Substitutions in a minibinder against SoxZ

A lone tryptophan, set in a loop just past the end of a strand, marks the binding site on this target, a sulphur oxidation protein SoxZ domain-containing protein. An 84-residue minibinder meets the site mainly through its fourth and fifth strands.

Target sequence: MSTPTIKTRLPAKAKKGEIIEIKAQITHDMETGQRKDAGGMPLARRIIKKFVCTWNGEVVISADWHTAMSANPFITFFALAEKTGPLKLAFHDDNGEIYESVTDIVVE

Starting binder sequence: GVIVEFEFEGAYYRIEIERLKNGKVLLVFIRIKDGVEDEMTVVMLKLLVTVPPKDGSILTVLVDENNKVKIILKHKDKEFIYEN

Modelled complex:
Amino acid sequence: MSTPTIKTRLPAKAKKGEIIEIKAQITHDMETGQRKDAGGMPLARRIIKKFVCTWNGEVVISADWHTAMSANPFITFFALAEKTGPLKLAFHDDNGEIYESVTDIVVE
Amino acid sequence: GVIVEFEFEGAYYRIEIERLKNGKVLLVFIRIKDGVEDEMTVVMLKLLVTVPPKDGSILTVLVDENNKVKIILKHKDKEFIYEN
Repeated sequence: MSTPTIKTRLPAKAKKGEIIEIKAQITHDMETGQRKDAGGMPLARRIIKKFVCTWNGEVVISADWHTAMSANPFITFFALAEKTGPLKLAFHDDNGEIYESVTDIVVE
Repeated sequence: GVIVEFEFEGAYYRIEIERLKNGKVLLVFIRIKDGVEDEMTVVMLKLLVTVPPKDGSILTVLVDENNKVKIILKHKDKEFIYEN
């Protein structure tokens, strides 16, 4: 089993009151459960069902993706820079795994 | 709130946007194509979300502090745009 790759784009620093852009993507097949293997057996569903971004423990955005997203899903969103601290990106797999990326952003 | 319904490339779309009592924005996205319904919900503190729906199109939704809404759905060289 390999951990999916999370790719991010976000600034290392921001000014207090600045709106920053955050891009996040995870490498993931987003298997819907409708495809079948060579033997005719349904492939198990495995999707990223939820994405959450928190900054200093406060939720910036949460998204319930359900089956609406294609493979290698991405999201772009904005956050208000208030104080220095950890910005966490969490991708929730429907198999119970959570894939996380944490970046400390300095706010001056 | 704002409700936008449209057709784009053979699919029906309904996008609902509402500012919640706590100040966050709720977005509900529904697409129906070839009898298949897909739904996504997003709750955000501010402004812009850009996500790819299952068909590889890119949905962008902007909501400003005055509840002005812009929706852009783009696929290849075609797009649908809504502004209020």

The structures and binding effects described here may be plausible, but all are computed and none is measured. Each trial alters the template, meaning the best design so far, and its substitutions are dropped unless the variant becomes the new template.

Trial 1 is Glu39Asp/Leu47Phe/Pro53Glu. Binder Glu39 and Pro53 skim the target loop around Ala68, while binder Leu47 has no steady partner. Is this variant a tighter or a looser binder than the template?

Prediction: Far looser. The binder cannot be placed reliably on the target, and the faint original contacts do not explain why.

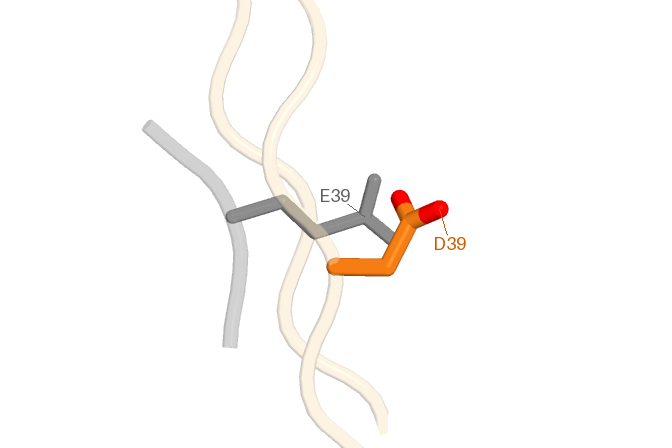
Glu39Asp is shown with the old side chain gray and the new one orange; target residues, blue in close-ups, are too distant to appear here. Only one of the repeated predictions is pictured each time, with dashes for its possible hydrogen bonds; the text goes by what most predictions agree on, which may be fewer bonds.

Trial 2 is Met44Phe/Lys46Arg. Binder Met44, ending the fourth strand, rests on target Ile61, and Lys46, in the following loop, meets target Ile19. Does the pair make the association less stable?

Prediction: No, it becomes far more stable, and this is the new template. Phe44 keeps the Ile61 contact, Arg46 only grazes Ile19, and binder Met40 and Leu47 gain target Ala68 and Phe78, respectively. A rigid ring may cover the hydrophobic isoleucine better, though neither substitution is tested alone.

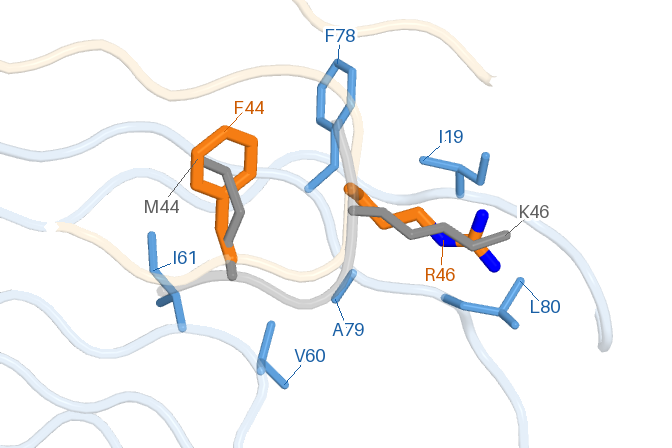
Met44Phe/Lys46Arg is shown with target Ile19, Ile61 and Phe78.

Trial 3 is Val42Gln/Lys54His. Binder Val42, on the fourth strand, sits against target Ile61 and Ala63, while loop residue Lys54 shares a backbone hydrogen bond with target Ala68. Do these substitutions weaken binding?

Prediction: Yes, greatly, and no dependable bound arrangement emerges. A longer, polar glutamine probably suits valine's small hydrophobic seat poorly, although the histidine may contribute.

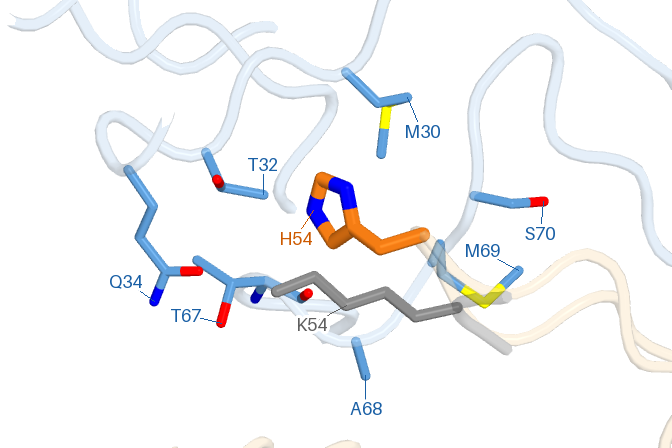
Lys54His, overlaid on the template's pose, is shown with target Thr32, Gln34 and Ala68.

Trial 4 is Leu48Val/Thr50Ser. On the binder's fifth strand, Leu48 leans on target Phe78 and Thr50 pairs its backbone with target Thr76. Is binding gained or reduced?

Prediction: Sharply reduced. Both smaller residues make only glancing contacts, and binder Pro52 loses its backbone bond to target Ser70. Trimming these side chains seems to loosen the strand as a whole.

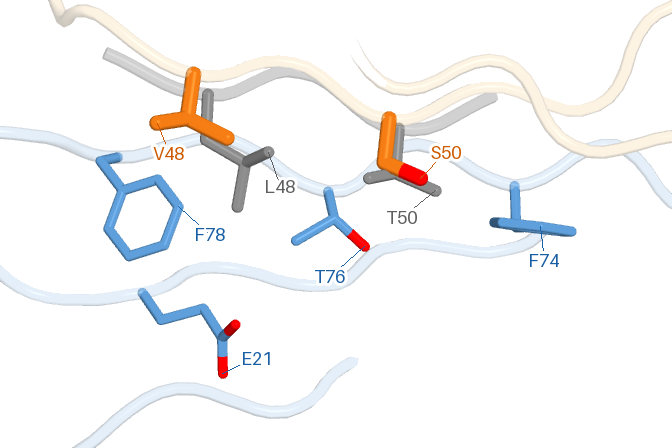
Leu48Val/Thr50Ser is shown with target Phe74, Thr76 and Phe78.

Trial 5 is Val36Leu/Asp38Thr. On the binder's fourth strand, Val36 brushes target Gln34, while Asp38 hydrogen-bonds to target Thr67 and touches Ala68. For someone choosing designs to keep, should this variant bind worse than the template?

Prediction: Yes, worse. Leu36 adds little, and Thr38 keeps the Ala68 contact without the Thr67 bond. Backbone pairing with target Thr76 also slips from binder Thr50 to Val49. Aspartate's carboxylate may be the better partner for the Thr67 hydroxyl.

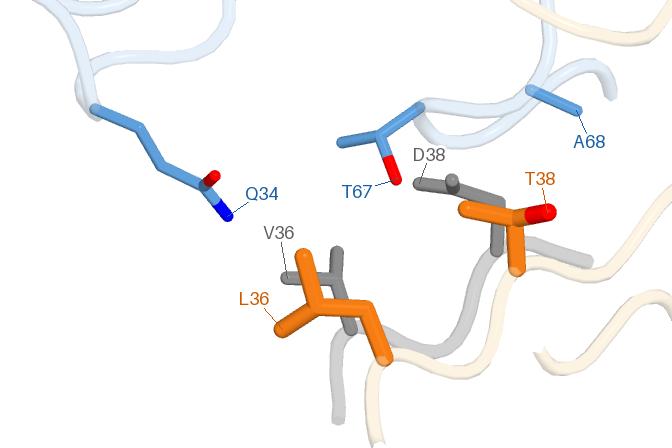
Val36Leu/Asp38Thr is shown with target Gln34, Thr67 and Ala68.

Trial 6 is Asp38Tyr/Phe44Arg. Binder Asp38 bonds to target Thr67, and binder Phe44 covers target Ile61. Is the variant tighter or looser?

Prediction: Much looser, with no trustworthy placement of the binder. Putting a charge on a hydrophobic patch and a bulky ring at a small polar contact could each be costly.

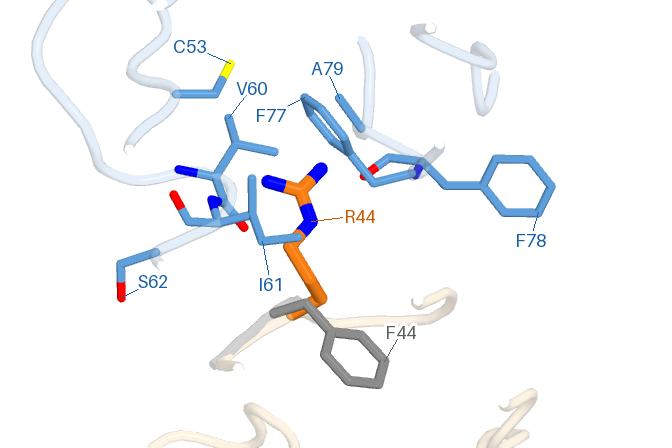
Phe44Arg, overlaid on the template's pose, is shown with target Val60, Ile61 and Phe77.

Trial 7 is Arg46Glu/Thr50Asn/Lys54Tyr. Binder Arg46 grazes target Ile19, while binder Thr50 and Lys54 make backbone bonds to target Thr76 and Ala68. Does the association become less stable?

Prediction: Yes, it does. Glu46 meets target Phe78, Asn50 bonds to the backbone of target Phe74, and Tyr54 reaches target Thr32. Both original backbone bonds disappear as others form at binder Glu39 and Val49, suggesting a shifted fit that the new contacts do not repay.

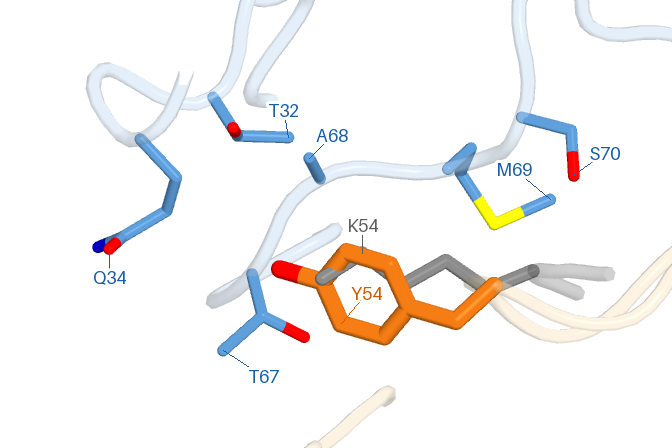
Lys54Tyr is shown with target Thr32, Gln34 and Ala68.

Trial 8 is Met40Lys/Thr50Asn. Binder Met40, on the fourth strand, nestles among target Trp65, Ala68 and Met69, and binder Thr50 pairs with target Thr76. Does this weaken binding?

Prediction: Yes, severely, leaving no reliable picture of the complex. Lysine is about as long as methionine, but burying its charge in that hydrophobic cluster is probably expensive. The asparagine's share cannot be separated out.

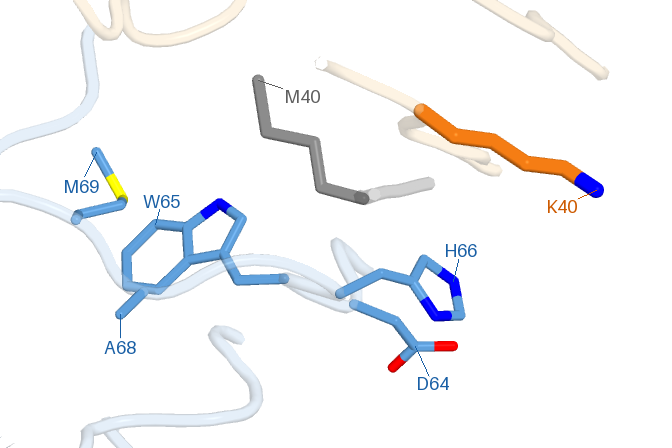
Met40Lys is shown with target Trp65, Ala68 and Met69.

Trial 9 is Val49Ile/Ile58Phe. Binder Val49, on the fifth strand, touches target Ile75, and Ile58, on the sixth, touches target Phe74. Is binding gained or reduced?

Prediction: Reduced. Phe58 still meets Phe74, but Ile49 leaves Ile75 and merely skims target Thr76. The space beside Ile75 may be too tight for an extra carbon.

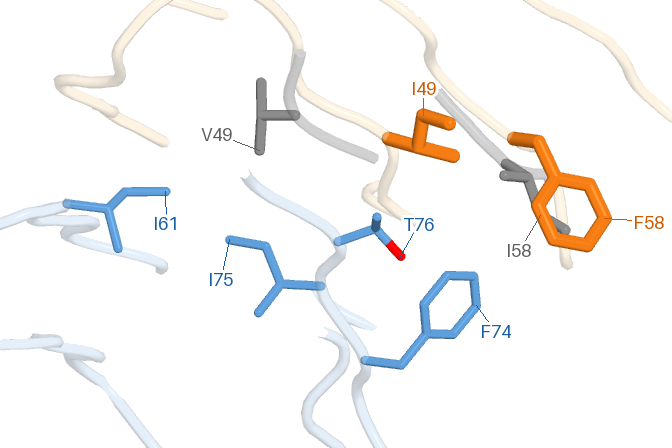
Val49Ile/Ile58Phe is shown with target Phe74, Ile75 and Thr76.

Trial 10 is Arg46Lys/Ile58Val. Binder Arg46 lies at the edge of target Ile19, and binder Ile58 rests on target Phe74. Should this variant be expected to bind worse than the template?

Prediction: Yes, worse. Lys46 brushes target Ile19 and Phe78, and Val58 retains Phe74. Valine may cover the ring less fully, but the contacts change too little to settle the cause.

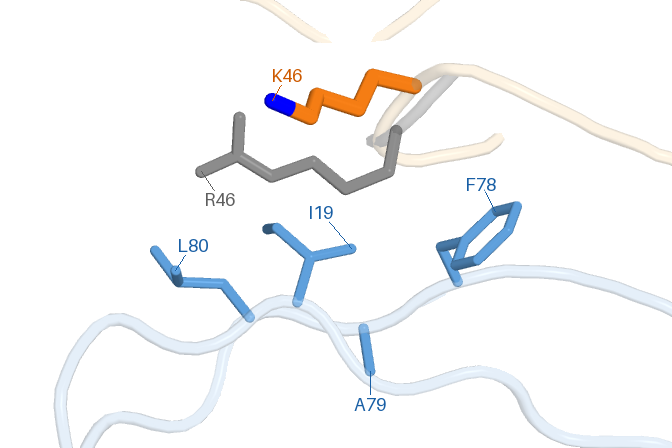
Arg46Lys is shown with target Ile19 and Phe78.

Trial 11 is Phe29Trp/Arg46Met/Pro52Met. Binder Phe29, on the third strand, has no steady partner, and Arg46 grazes target Ile19. Binder Pro52, on the fifth strand, touches target Met69 and Phe74 and bonds to the backbone of Ser70. Is the variant tighter or looser?

Prediction: Tighter, and it becomes the template. Trp29 reaches target Ala68, Met46 spreads over target Ile19, Phe78, Ala79 and Leu80, and Met52 adds backbone hydrogen bonding to Ser70. Broader hydrophobic contact may help, as may the backbone NH that proline lacks.

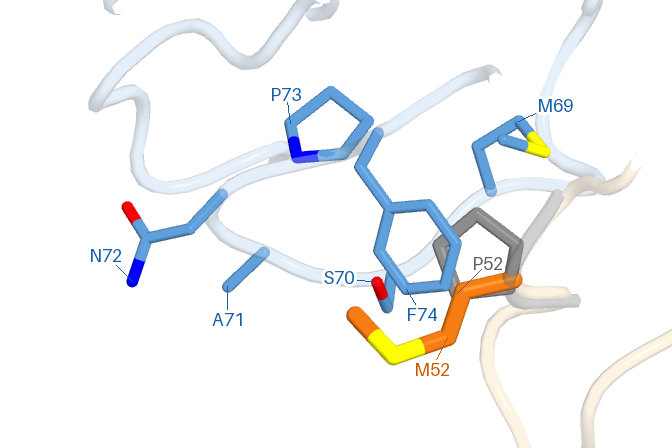
Pro52Met is shown with target Met69, Ser70 and Phe74.

Trial 12 is Met40Leu/Val51Ile. Binder Met40 lies against target Trp65 and Ala68, and Val51, on the fifth strand, against target Met69 and Ile75. Does the pair destabilize the association?

Prediction: Yes, it is less stable. Ile51 keeps both partners, but Leu40 loses Trp65. Branched leucine may lack the reach and flexibility that bring methionine to the tryptophan ring.

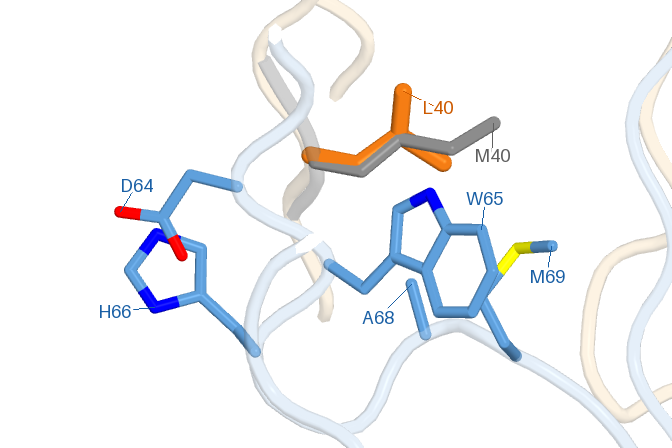
Met40Leu is shown with target Trp65 and Ala68.

Trial 13 is Asp38Thr/Val43Trp/Val51Phe. In the binder, Asp38 bonds to target Thr67, Val43 pairs its backbone with target Ser62, and Val51 contacts target Met69 and Ile75. Is binding weakened?

Prediction: Yes, drastically, and the binder's position becomes uncertain. Two large aromatic groups in place of valines may crowd the paired strands, on top of losing the carboxylate.

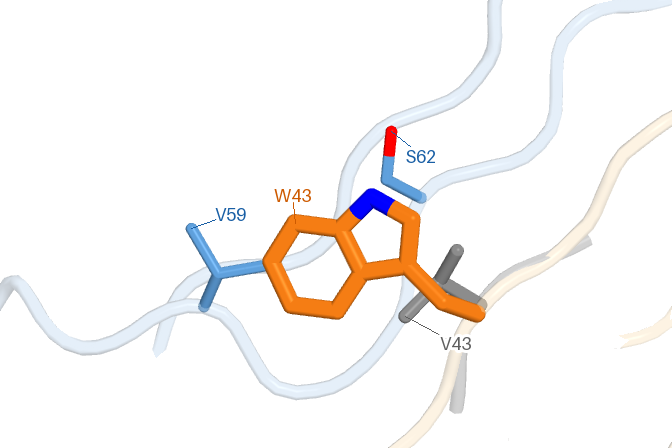
Val43Trp is shown with target Val59 and Ser62.

Trial 14 is Val42Thr/Val43Leu/Pro53Leu. In the binder, Val42 sits on target Ile61 and Ala63, Val43 pairs with target Ser62, and Pro53 skims the target loop from Ala68 to Ser70. Is binding gained or reduced?

Prediction: Greatly reduced. All three positions keep their contacts, and binder Leu47 and Lys54 even add some, so the contacts do not explain the loss. One possibility is the cost of burying threonine's hydroxyl against nonpolar partners.

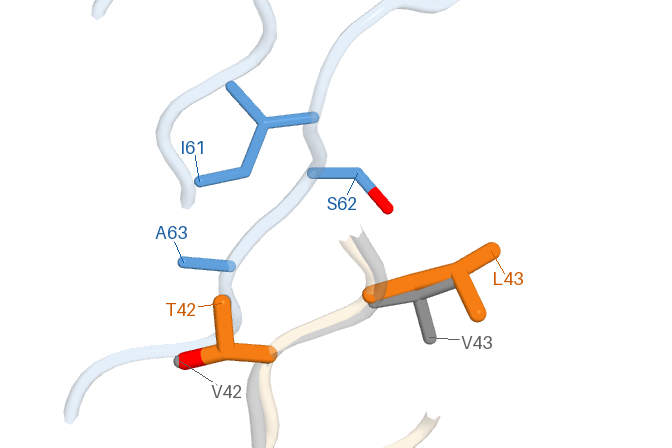
Val42Thr/Val43Leu is shown with target Ile61, Ser62 and Ala63.

Trial 15 is Met46Arg/Met52Ser. Binder Met46 covers target Ile19, Phe78, Ala79 and Leu80, while binder Met52 bonds to target Ser70 and touches Phe74. In deciding what to keep, should we expect worse binding than the template's?

Prediction: No, better, and both substitutions are carried forward. Arg46 retains all those partners but Ala79. Ser52 keeps the Ser70 bonds and adds backbone and side-chain bonds to the Phe74 backbone. These may outweigh the lost backbone bond between binder Leu45 and target Val60.

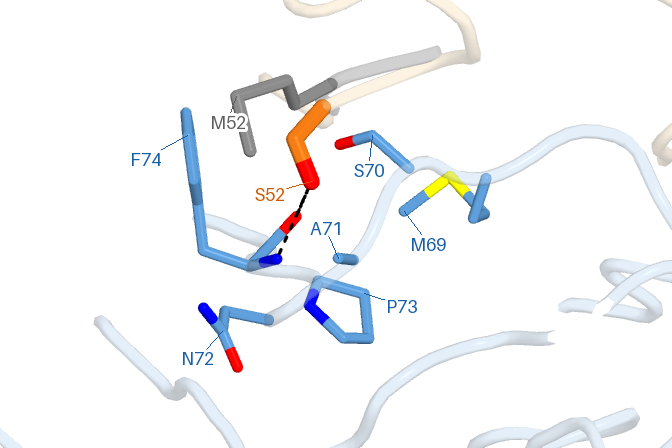
Met52Ser is shown with target Ser70, Pro73 and Phe74.

Trial 16 is Lys24Tyr/Phe44Met. Binder Lys24, on the third strand, just reaches target Val59, and binder Phe44 covers target Ile61. Is this a tighter or a looser binder?

Prediction: Looser. Tyr24 rests on Val59 and bonds to its backbone, and Met44 still meets Ile61, but binder Asp38 loses a bond to target Gln34 and binder Leu47 leaves target Phe78. Together with trial 2, this suggests that phenylalanine suits position 44 better than methionine.

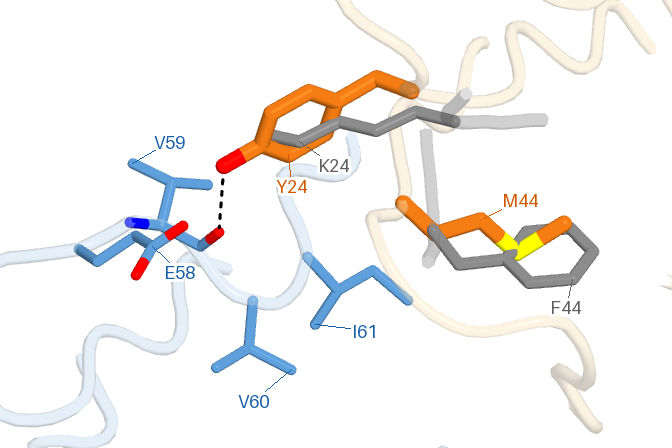
Lys24Tyr/Phe44Met is shown with target Val59, Val60 and Ile61.

Trial 17 is Glu39Asp/Val42Ala. Binder Glu39 lightly flanks target Asp64 through Ala68, and binder Val42 spans target Ile61 and Ala63. Does the association lose stability?

Prediction: Yes, a great deal. Asp39 settles against target His66, but Ala42 no longer reaches Ile61, and binder Asp38 and Met40 lose Ala68. Alanine probably leaves a hydrophobic gap, although Glu39Asp also figures in the large predicted loss of trial 1.

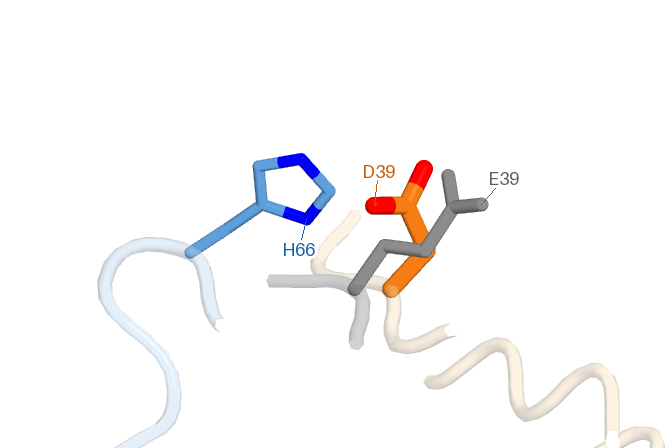
Glu39Asp is shown with target His66.

Trial 18 is Met40Gln/Arg46Leu. Binder Met40 contacts target Trp65, Ala68 and Met69, and binder Arg46 contacts target Ile19, Phe78 and Leu80. Do the substitutions weaken binding?

Prediction: Yes, by a wide margin. Leu46 adds target Ala79, but Gln40 retains only Trp65, and binder Ser52 loses its backbone pairing with target Phe74. A polar amide is probably a poor substitute for methionine among these nonpolar groups.

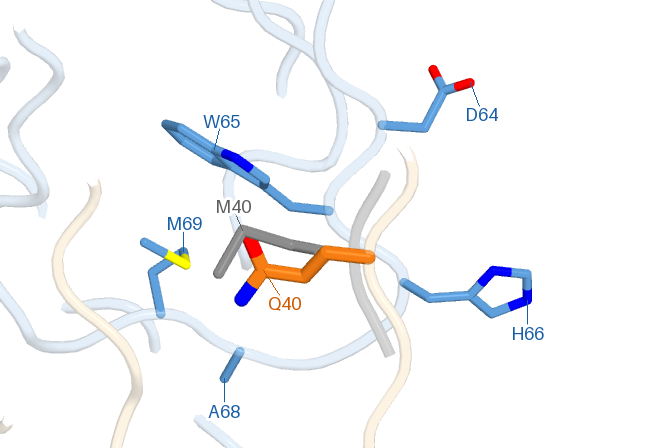
Met40Gln is shown with target Trp65, Ala68 and Met69.

Trial 19 is Leu45Pro/Pro53Leu. Binder Leu45, in the loop between the fourth and fifth strands, brushes target Val60, and binder Pro53 skims target Ala68, Met69 and Ser70. Is binding gained or reduced?

Prediction: Gained, and the variant becomes the template. Pro45 sits more firmly on Val60, while Leu53 stays peripheral. Binder Ser52 adds a bond to Ser70, though binder Met40 loses Ala68 and Met69. Proline may brace the loop, but its effect is not isolated.

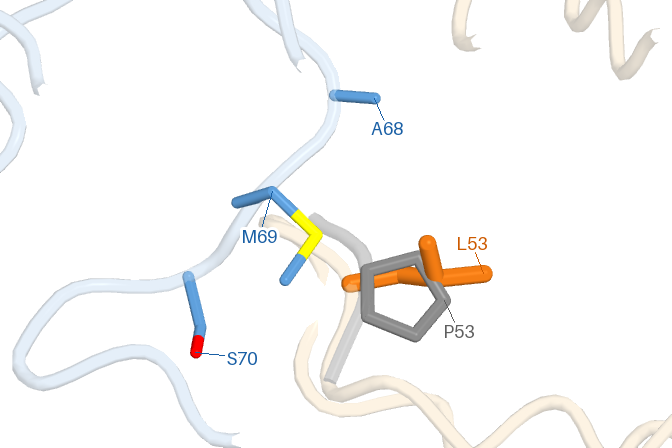
Pro53Leu is shown with target Ala68, Met69 and Ser70.

The best design overall is that of trial 19, which carries Phe29Trp/Met44Phe/Leu45Pro/Lys46Arg/Pro52Ser/Pro53Leu. It is predicted to bind far better than the starting design, with a confidently modelled interface.

Final binder sequence: GVIVEFEFEGAYYRIEIERLKNGKVLLVWIRIKDGVEDEMTVVFPRLLVTVSLKDGSILTVLVDENNKVKIILKHKDKEFIYEN

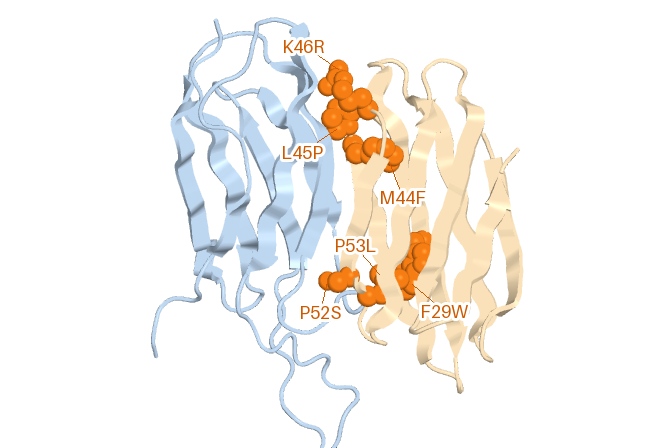
The final complex is shown with the target pale blue, the binder pale orange and the side chains that differ from the start as orange spheres.

What does this target want from a binder? The predictions favor two strands held by backbone hydrogen bonds: binder Thr41 and Val43 pair with target Asp64 and Ser62, and binder Thr50 and Ser52 with target Thr76, Ser70 and Phe74. Because substitutions come in groups, side-chain preferences are inferences. The favored hydrophobic set is flexible Met40 on target Trp65, compact Val42 and aromatic Phe44 on target Ile61, Leu48 on target Phe78, valines at 49 and 51 on target Ile75, and Ile58 on target Phe74.

Around that core, the predictions favor binder Asp38 and Ser52 for hydrogen bonding, Trp29 for reaching target Ala68, and Pro45 beside target Val60. Binder position 46 is less decisive, since arginine and methionine each appear in predicted gains. Best avoided are polar or charged groups at binder positions 40, 42 and 44, smaller side chains at 42 and 48, and added bulk at 43, 49 and 51.